Student: The target is a response regulator from Lysobacter: MRLLIVEDELPLAEVMAAGLEASGYHVWHTDNVSHAIALADEHRFDCAVLDVELGQQSGCEVADHLVAIKLPFFFATGAGDGAIPARLAAYSVLAKPFTLAKLVSFIERIATPQ

The starting nanobody, numbered sequentially, is: QVQLVESGGGLVQAGGSLRLSCAASGLTVSYASMGWFRQAPGKEREFVAAISQFGSTKYADSVKGRFTISRDNSKNTQYLQMNSLKPEDTAVYYCAATERYFRYSEEDYDYWGQGTQVTVSS

Co-folded model of the target and the binder:
């Protein structure tokens, strides 16, 4: 299963990537909107995990693109993150902090099996 | 198109040092896992070192403490500093890259350079 992680907190991103790879997933990572969209267009992912806050950018911009290309995703959001707009309110949200097990459970529920 | 170009190879006496460079184009080094592999005559290609997009490193046991992998994101280039070279380090050294998280097997790398010869004389 091929996963895209869009996360700008690099220590967290590495923990997520390492844990998911050890669990048998194949993981790509980026920290910004334009690269996330480029990766999503260049590769076939089964699921994406989107941080809502990407520095001065919003993961909701990535989500809009993923909706357009029908790539399954969910948000990962922490305290103090901005609100998810109404157009995206139906998509699943994993609250930070989370365990690897909870992250995996969200991925397995949301991903499109190949 | 992704291209990886190695440089800095050559002939050096045992105990000497070399610094290999791998310049990338079509790929942003800061978002990639970068690696070095080597192949001596008559042997299979083997893992030497890797650096993840997060800066984490891994080394083959045979080079630990002597080789250091690093990168310069502003030049889109990775480096392998090779110190205390031994005749056993004689090989063609290959730069490799993947946009995936950090791997050690050659089959996990998508992009490869043409290789640069390192020869260590006794």
């Amino acid at each position: 299963m091929r996963l895209l992680i869009v996360e700008d907190e690099l220590p967290l991103a590495e923990v997520m990537a390492a844990g998911l790879e050890a669990s048998g997933y194949h993981v790509w990572h980026t920290d910004n909107v334009s690269h996330a969209i480029a990766l999503a267009d260049e590769h076939r992912f089964d699921c994406a995990v989107l941080d809502v806050e990407l520095g001065q950018q919003s993961g909701c911009e990535v989500a809009d693109h993923l909706v357009a290309i029908k790539l399954p995703f969910f948000f990962a959001t922490g305290a103090g993150d901005g609100a998810i707009p109404a157009r995206l309110a139906a998509y699943s949200v994993l609250a930070k902090p989370f365990t690897l097990a909870k992250l995996v459970s969200f991925i397995e529920r949301i991903a499109t099996p190949q | 198109q992704v291209q990886l170009v190695e440089s800095g190879g050559g002939l050096v006496q045992a105990g000497g040092s070399l610094r290999l460079s791998c310049a990338a184009s079509g790929l942003t080094v800061s978002y990639a896992s970068m690696g070095w592999f080597r192949q001596a005559p008559g042997k299979e290609r083997e893992f030497v070192a890797a650096i993840s997009q997060f800066g984490s490193t891994k080394y083959a046991d045979s080079v630990k403490g002597r080789f250091t992998i690093s990168r310069d994101n502003s030049k889109n280039t990775q480096y392998l500093q090779m110190n205390s070279l031994k005749p056993e380090d004689t090989a063609v050294y290959y730069c490799a890259a993947t946009e995936r998280y950090f791997r050690y097997s050659e089959e996990d790398y998508d992009y490869w350079g043409q290789g640069t010869q390192v020869t260590v004389s006794s």

Tutor: All structures and binding changes here are computed predictions, not experimental observations.

Student: Round 1 is R100N+Y101T in the binder's CDR3. R100 pairs with target E21 and rests on H26 and W28; Y101 lies along target E14, A17, A18 and E21, hydrogen-bonding to E14 and the V27 backbone. Does this improve binding, or is it a liability?

Tutor: It's a predicted liability. No reliable pose emerges, perhaps because short polar side chains cannot cover that surface.

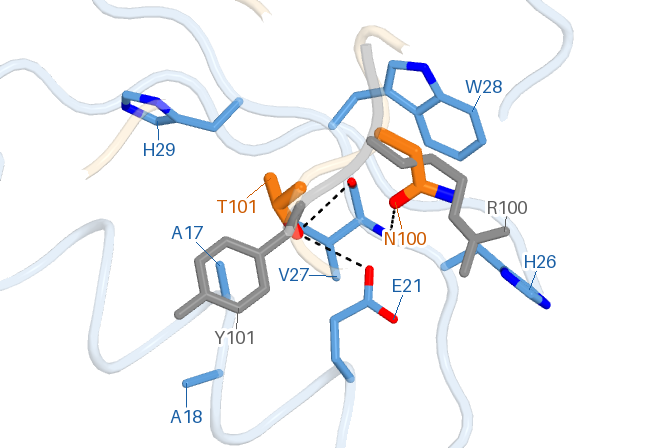
R100N+Y101T near target E21 and W28, with old side chains gray, new ones orange and target residues blue. Dashes in these pictures mark polar contacts in a single prediction; the discussion ignores those that don't recur across predictions.

Student: Round 2 is S33D+Q53Y+E99Y. S33 in CDR1 lacks steady contacts, Q53 in CDR2 grazes target H29, and E99 in CDR3 hydrogen-bonds to target H43 near the like-charged E42. Does this reduce the binder's hold?

Tutor: Yes, the predicted hold is reduced. The pose is uncertain, leaving the cause unclear.

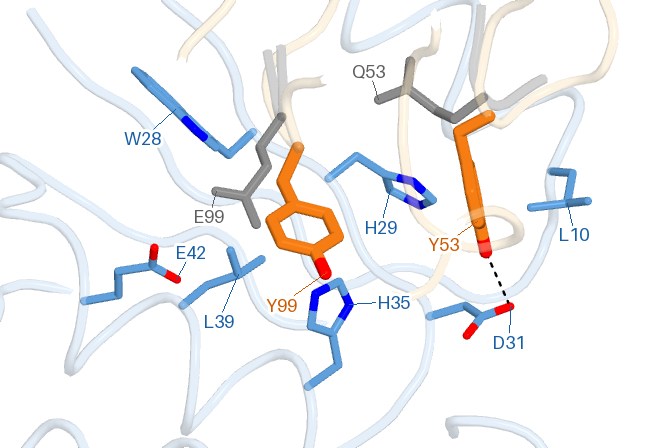
Q53Y and E99Y near target H29, H35 and E42.

Student: Round 3 again replaces the pair spanning target W28 and E21. Is binding gained or reduced with R100L+Y101Q?

Tutor: Reduced, as modelled. L100 retains target H26 and W28 but cannot form the salt bridge, and Q101 only brushes E21. Those losses probably outweigh new contacts from Q53 to target H29 and F54 to target A17.

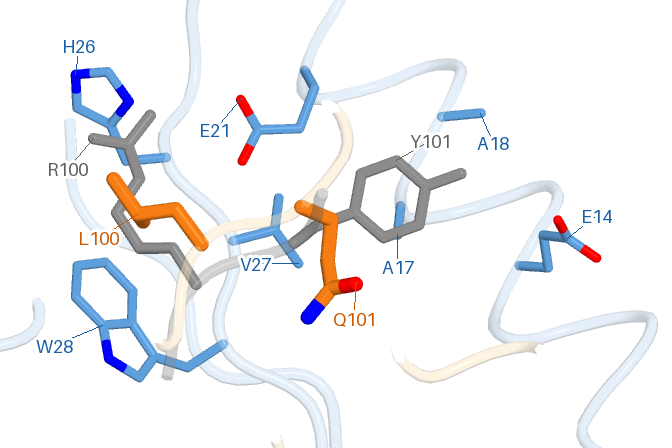
R100L+Y101Q near target E21, H26 and W28.

Student: In round 4, Y101 loses its hydroxyl beside target E14, while F54, in CDR2 against target L10, A13, E14 and H29, gains one. Characterise the effect of F54Y+Y101F.

Tutor: Unfavourable: predicted binding suffers. Without a dependable pose, either hydroxyl change could be responsible.

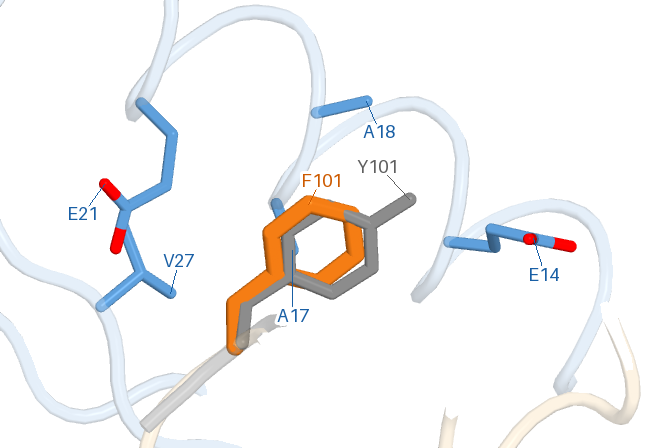
Y101F near target E14, A17 and E21.

Student: Round 5 replaces that F54 ring and CDR1's Y31, which leans on target H35 and hydrogen-bonds to D31 and N32. Is binding enhanced by Y31F+F54I?

Tutor: No, predicted binding is greatly diminished, with no clear placement. Losing Y31's hydroxyl or F54's flat surface may contribute.

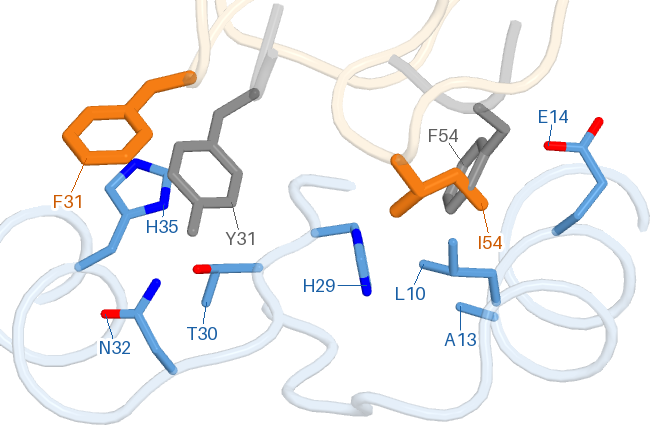
Y31F+F54I near target L10, H29 and H35.

Student: Round 6, F54L+S56L, changes two CDR2 neighbours of target E14: F54 presses against it and S56 hydrogen-bonds to it. Improvement or liability?

Tutor: A large predicted liability. The pose is unresolved, but leucine offers neither a ring nor a hydroxyl, which may matter.

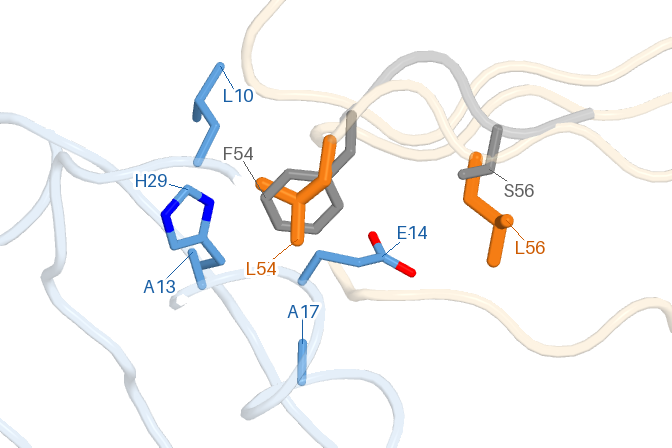
F54L+S56L near target L10, A13 and E14.

Student: Round 7 is S30R+Q53Y+E99Y. S30 in CDR1 has no steady partner, while Q53 skims target H29 and E99 bonds to target H43. Does the hold weaken?

Tutor: Yes, the modelled hold weakens sharply. There is no trustworthy pose to explain why.

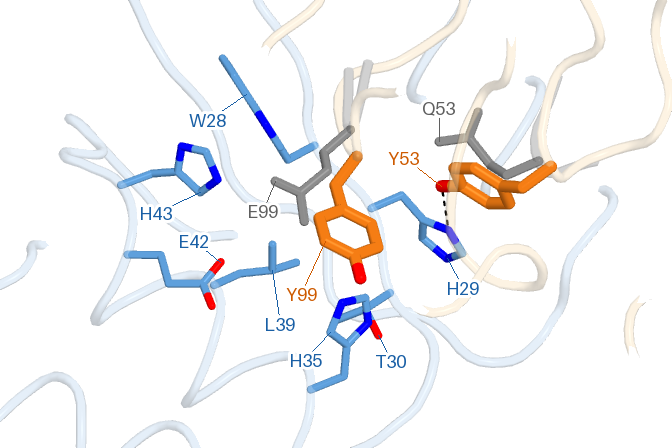
Q53Y and E99Y near target H29, L39 and H43.

Student: Round 8 alters Y31, beside target D31, N32 and H35, and CDR3's R103, salt-bridged to target E21. Is binding gained or reduced with Y31W+R103H?

Tutor: Neither; predicted binding is about unchanged, so the starting design remains the parent. W31 keeps only target H35, H103 hydrogen-bonds to target E21, and binder S52 gains a bond to target E14. Gains and losses may balance.

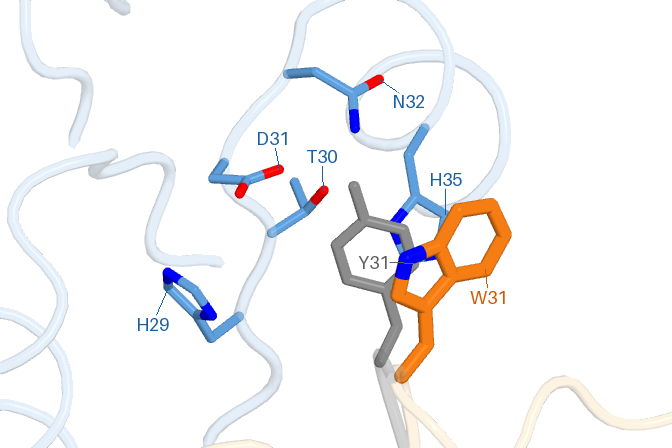
Y31W near target D31, N32 and H35.

Student: Round 9 changes S56 and Y101, both hydrogen-bonded to target E14. Characterise the effect of S56T+Y101L.

Tutor: Strongly unfavourable in the prediction, with no settled pose. Leucine may fit the target helix poorly, though S56T could also contribute.

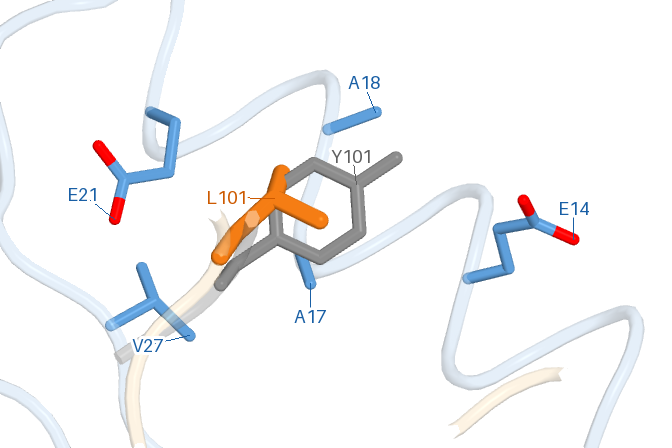
Y101L near target A17, A18 and V27.

Student: Round 10 is S52A+Y101F+R103K. S52 in CDR2 grazes target E14, Y101 bonds to it, and R103 pairs with target E21. Is binding enhanced?

Tutor: No, computed binding is much diminished. Placement is uncertain; even these conservative substitutions remove two hydroxyls and reshape a charged group, possibly disrupting polar contacts.

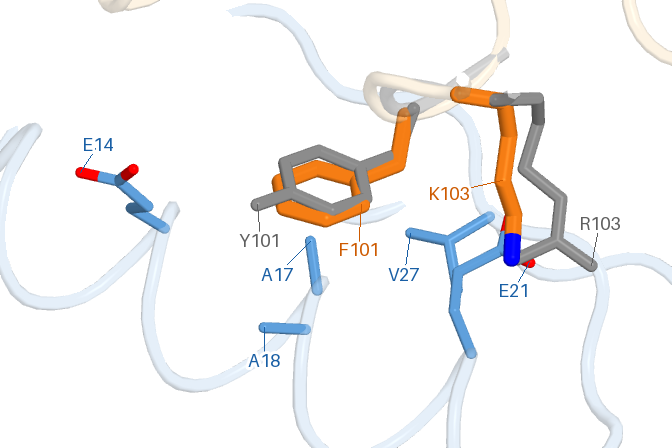
Y101F and R103K near target E14 and E21.

Student: Round 11 replaces Q53 by target H29, R100 on target W28, and Y101 along the target helix. Does Q53Y+R100F+Y101S improve binding, or is it a liability?

Tutor: It's a severe predicted liability, without a convincing pose. Every variant replacing Y101 fares worse, suggesting that it matters, although it never changes alone.

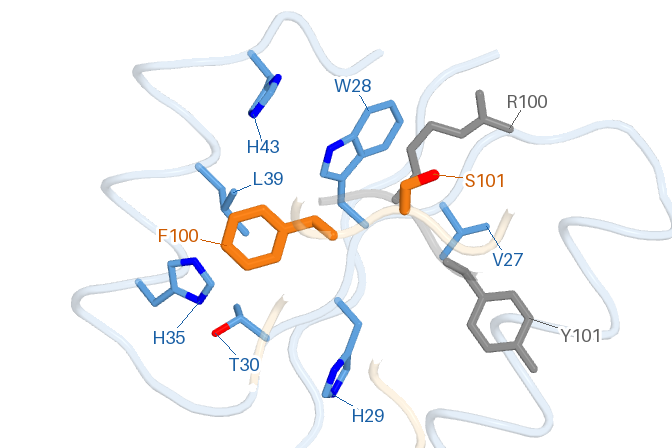
R100F and Y101S, laid onto the parent's pose, near target V27, W28 and H29.

Student: Round 12, Y31L+S56Y, replaces the hydrogen-bond partners of target D31, N32 and E14. Is the hold reduced?

Tutor: Yes, the expected hold is far weaker. The geometry is unreliable, but tyrosine might be awkward at position 56.

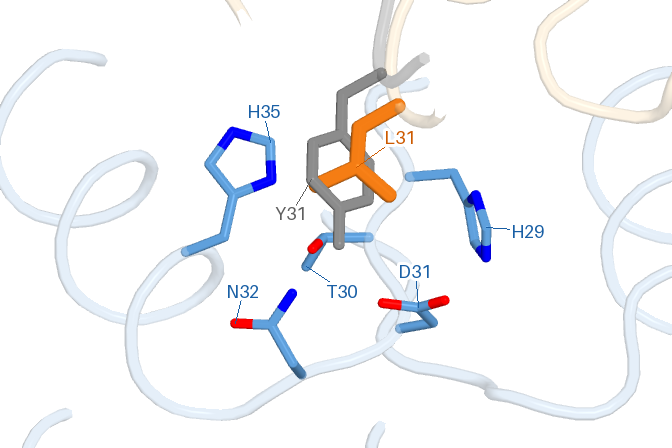
Y31L near target D31, N32 and H35.

Student: Round 13 changes S52 and Q53, lightly touching target E14 and H29, and E99, bonded to target H43. Is binding gained or reduced with S52H+Q53H+E99T?

Tutor: Reduced, by prediction. H53 and T99 hydrogen-bond to target H29 and W28 respectively, but H52 finds no steady partner and binder S56 loses its bond to target E14. Neglecting E14 may cost more than the new bonds return.

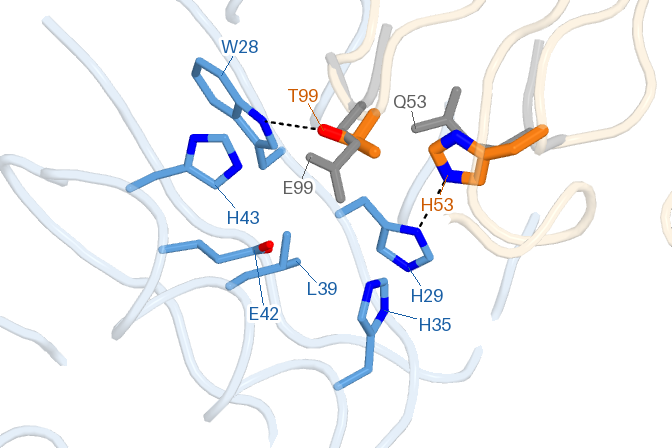
Q53H and E99T near target W28 and H29.

Student: Round 14 is Y31L+S56R+E99Y. Y31 bonds to target D31 and N32, S56 to target E14, and E99 to target H43 near E42. Is binding enhanced?

Tutor: Yes, predicted binding is enhanced, and this becomes the parent. L31 gives up those bonds but still touches target H35. R56 forms a salt bridge with target E14, Y99 settles against target H35 and L39, and binder Y111 gains a hydrogen bond to target E42.

Pairing one target acid while relieving repulsion near another plausibly helps. Y31L and E99Y also appear in losing variants, so the combination seems to matter.

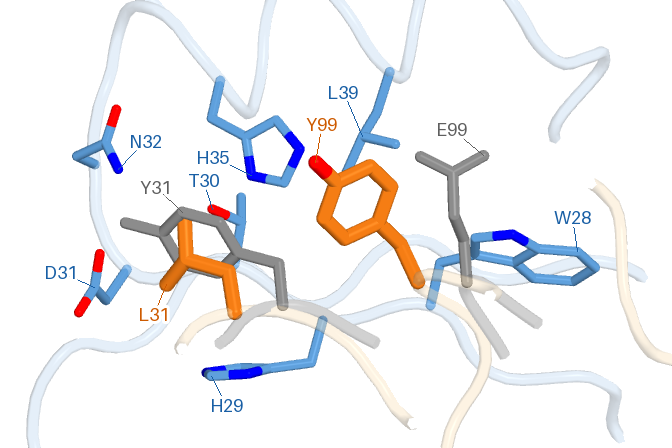
Y31L and E99Y near target H35 and L39.

Student: Round 15 changes S33, which lacks steady contacts, and CDR3's Y111, now bonded to target E42. Is S33D+Y111H an improvement or a liability?

Tutor: A predicted liability, so the parent stays. Neither new residue engages the target steadily. Q53 and R100 gain hydrogen bonds to target H29 and H26, but losing the E42 bond may outweigh them.

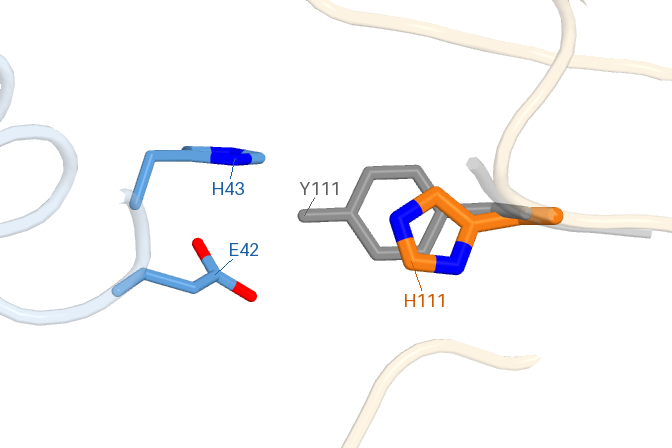
Y111H near target E42 and H43.

Student: Round 16 is S33D+F102S. Neither S33 nor CDR3's F102 has a lasting target contact. Does this loosen the hold?

Tutor: No, the predicted hold becomes firmer, and both substitutions carry forward. Neither new side chain makes steady contact. Q53 gains a hydrogen bond to target H29, but that also happens in round 15, so the contacts don't explain the gain.

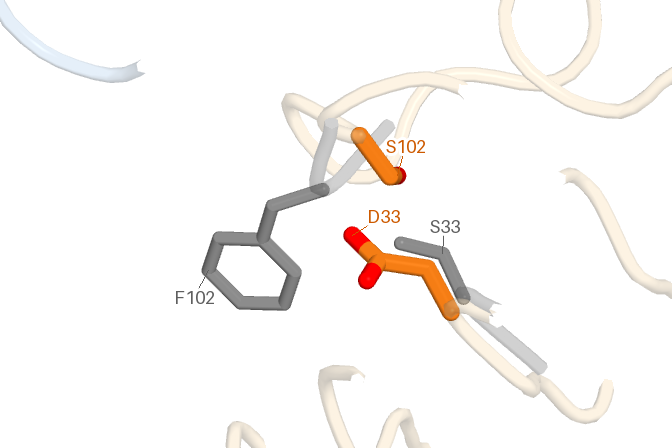
S33D+F102S, with no target residue close enough to draw.

Student: Round 17 changes the unpartnered S30 and Q53, which now rests against and bonds to target H29. Is binding gained or reduced with S30R+Q53Y?

Tutor: Gained, as modelled, and both are kept. R30 forms a salt bridge with target D31, while Y53 covers target L10 and H29. Binder D33 and the L31 backbone gain hydrogen bonds to target H29, and F54 reaches target A17. Charge pairing and broader packing probably help. Both substitutions also belong to round 7's much poorer variant, so their value appears to depend on the surrounding residues.

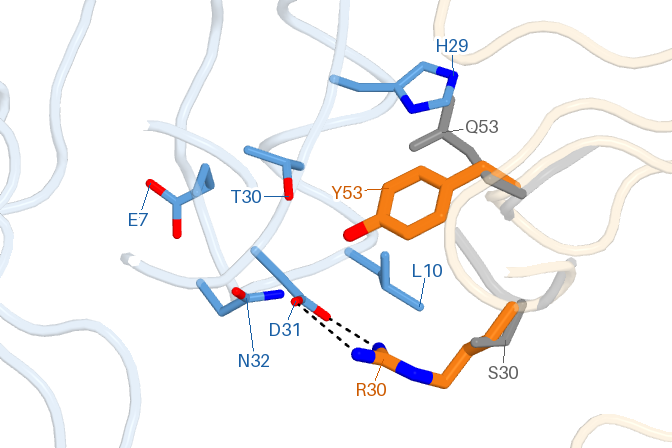
S30R+Q53Y near target L10, H29 and D31.

Student: Which design is best overall?

Tutor: The one carrying S30R+Y31L+S33D+Q53Y+S56R+E99Y+F102S, with a confidently modelled interface and far better predicted binding than the start: QVQLVESGGGLVQAGGSLRLSCAASGLTVRLADMGWFRQAPGKEREFVAAISYFGRTKYADSVKGRFTISRDNSKNTQYLQMNSLKPEDTAVYYCAATYRYSRYSEEDYDYWGQGTQVTVSS

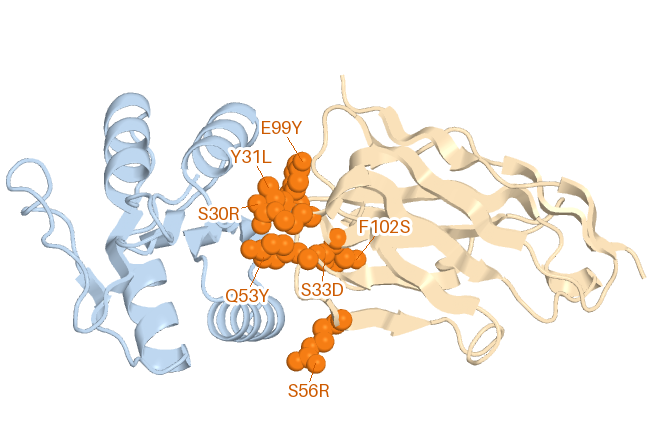
The final complex, with the target pale blue, the binder pale orange and side chains that differ from the start as orange spheres.

Student: What does this target want from a binder?

Tutor: The predictions favour positive charges facing its acids: binder R30, R56 and R103 opposite target D31, E14 and E21. They also favour aromatic rings on its nonpolar patches and histidines: Y53 and F54 around target L10 and H29, Y99 on target H35 and L39, and Y101 over target A17 and A18.

Along the target's strand, Y99 and Y101 make backbone hydrogen bonds with H29 and V27, binder D33 bonds to H29, and R100's long side chain lies across H26 and W28. Binder position 31 can take leucine or a ring against target H35, depending on the other substitutions.

The predictions discourage replacing F54, R100 or Y101, leaving target E14 without a polar partner, and possibly keeping an acid near target E42. Since no substitution is tested alone, these preferences apply to combinations.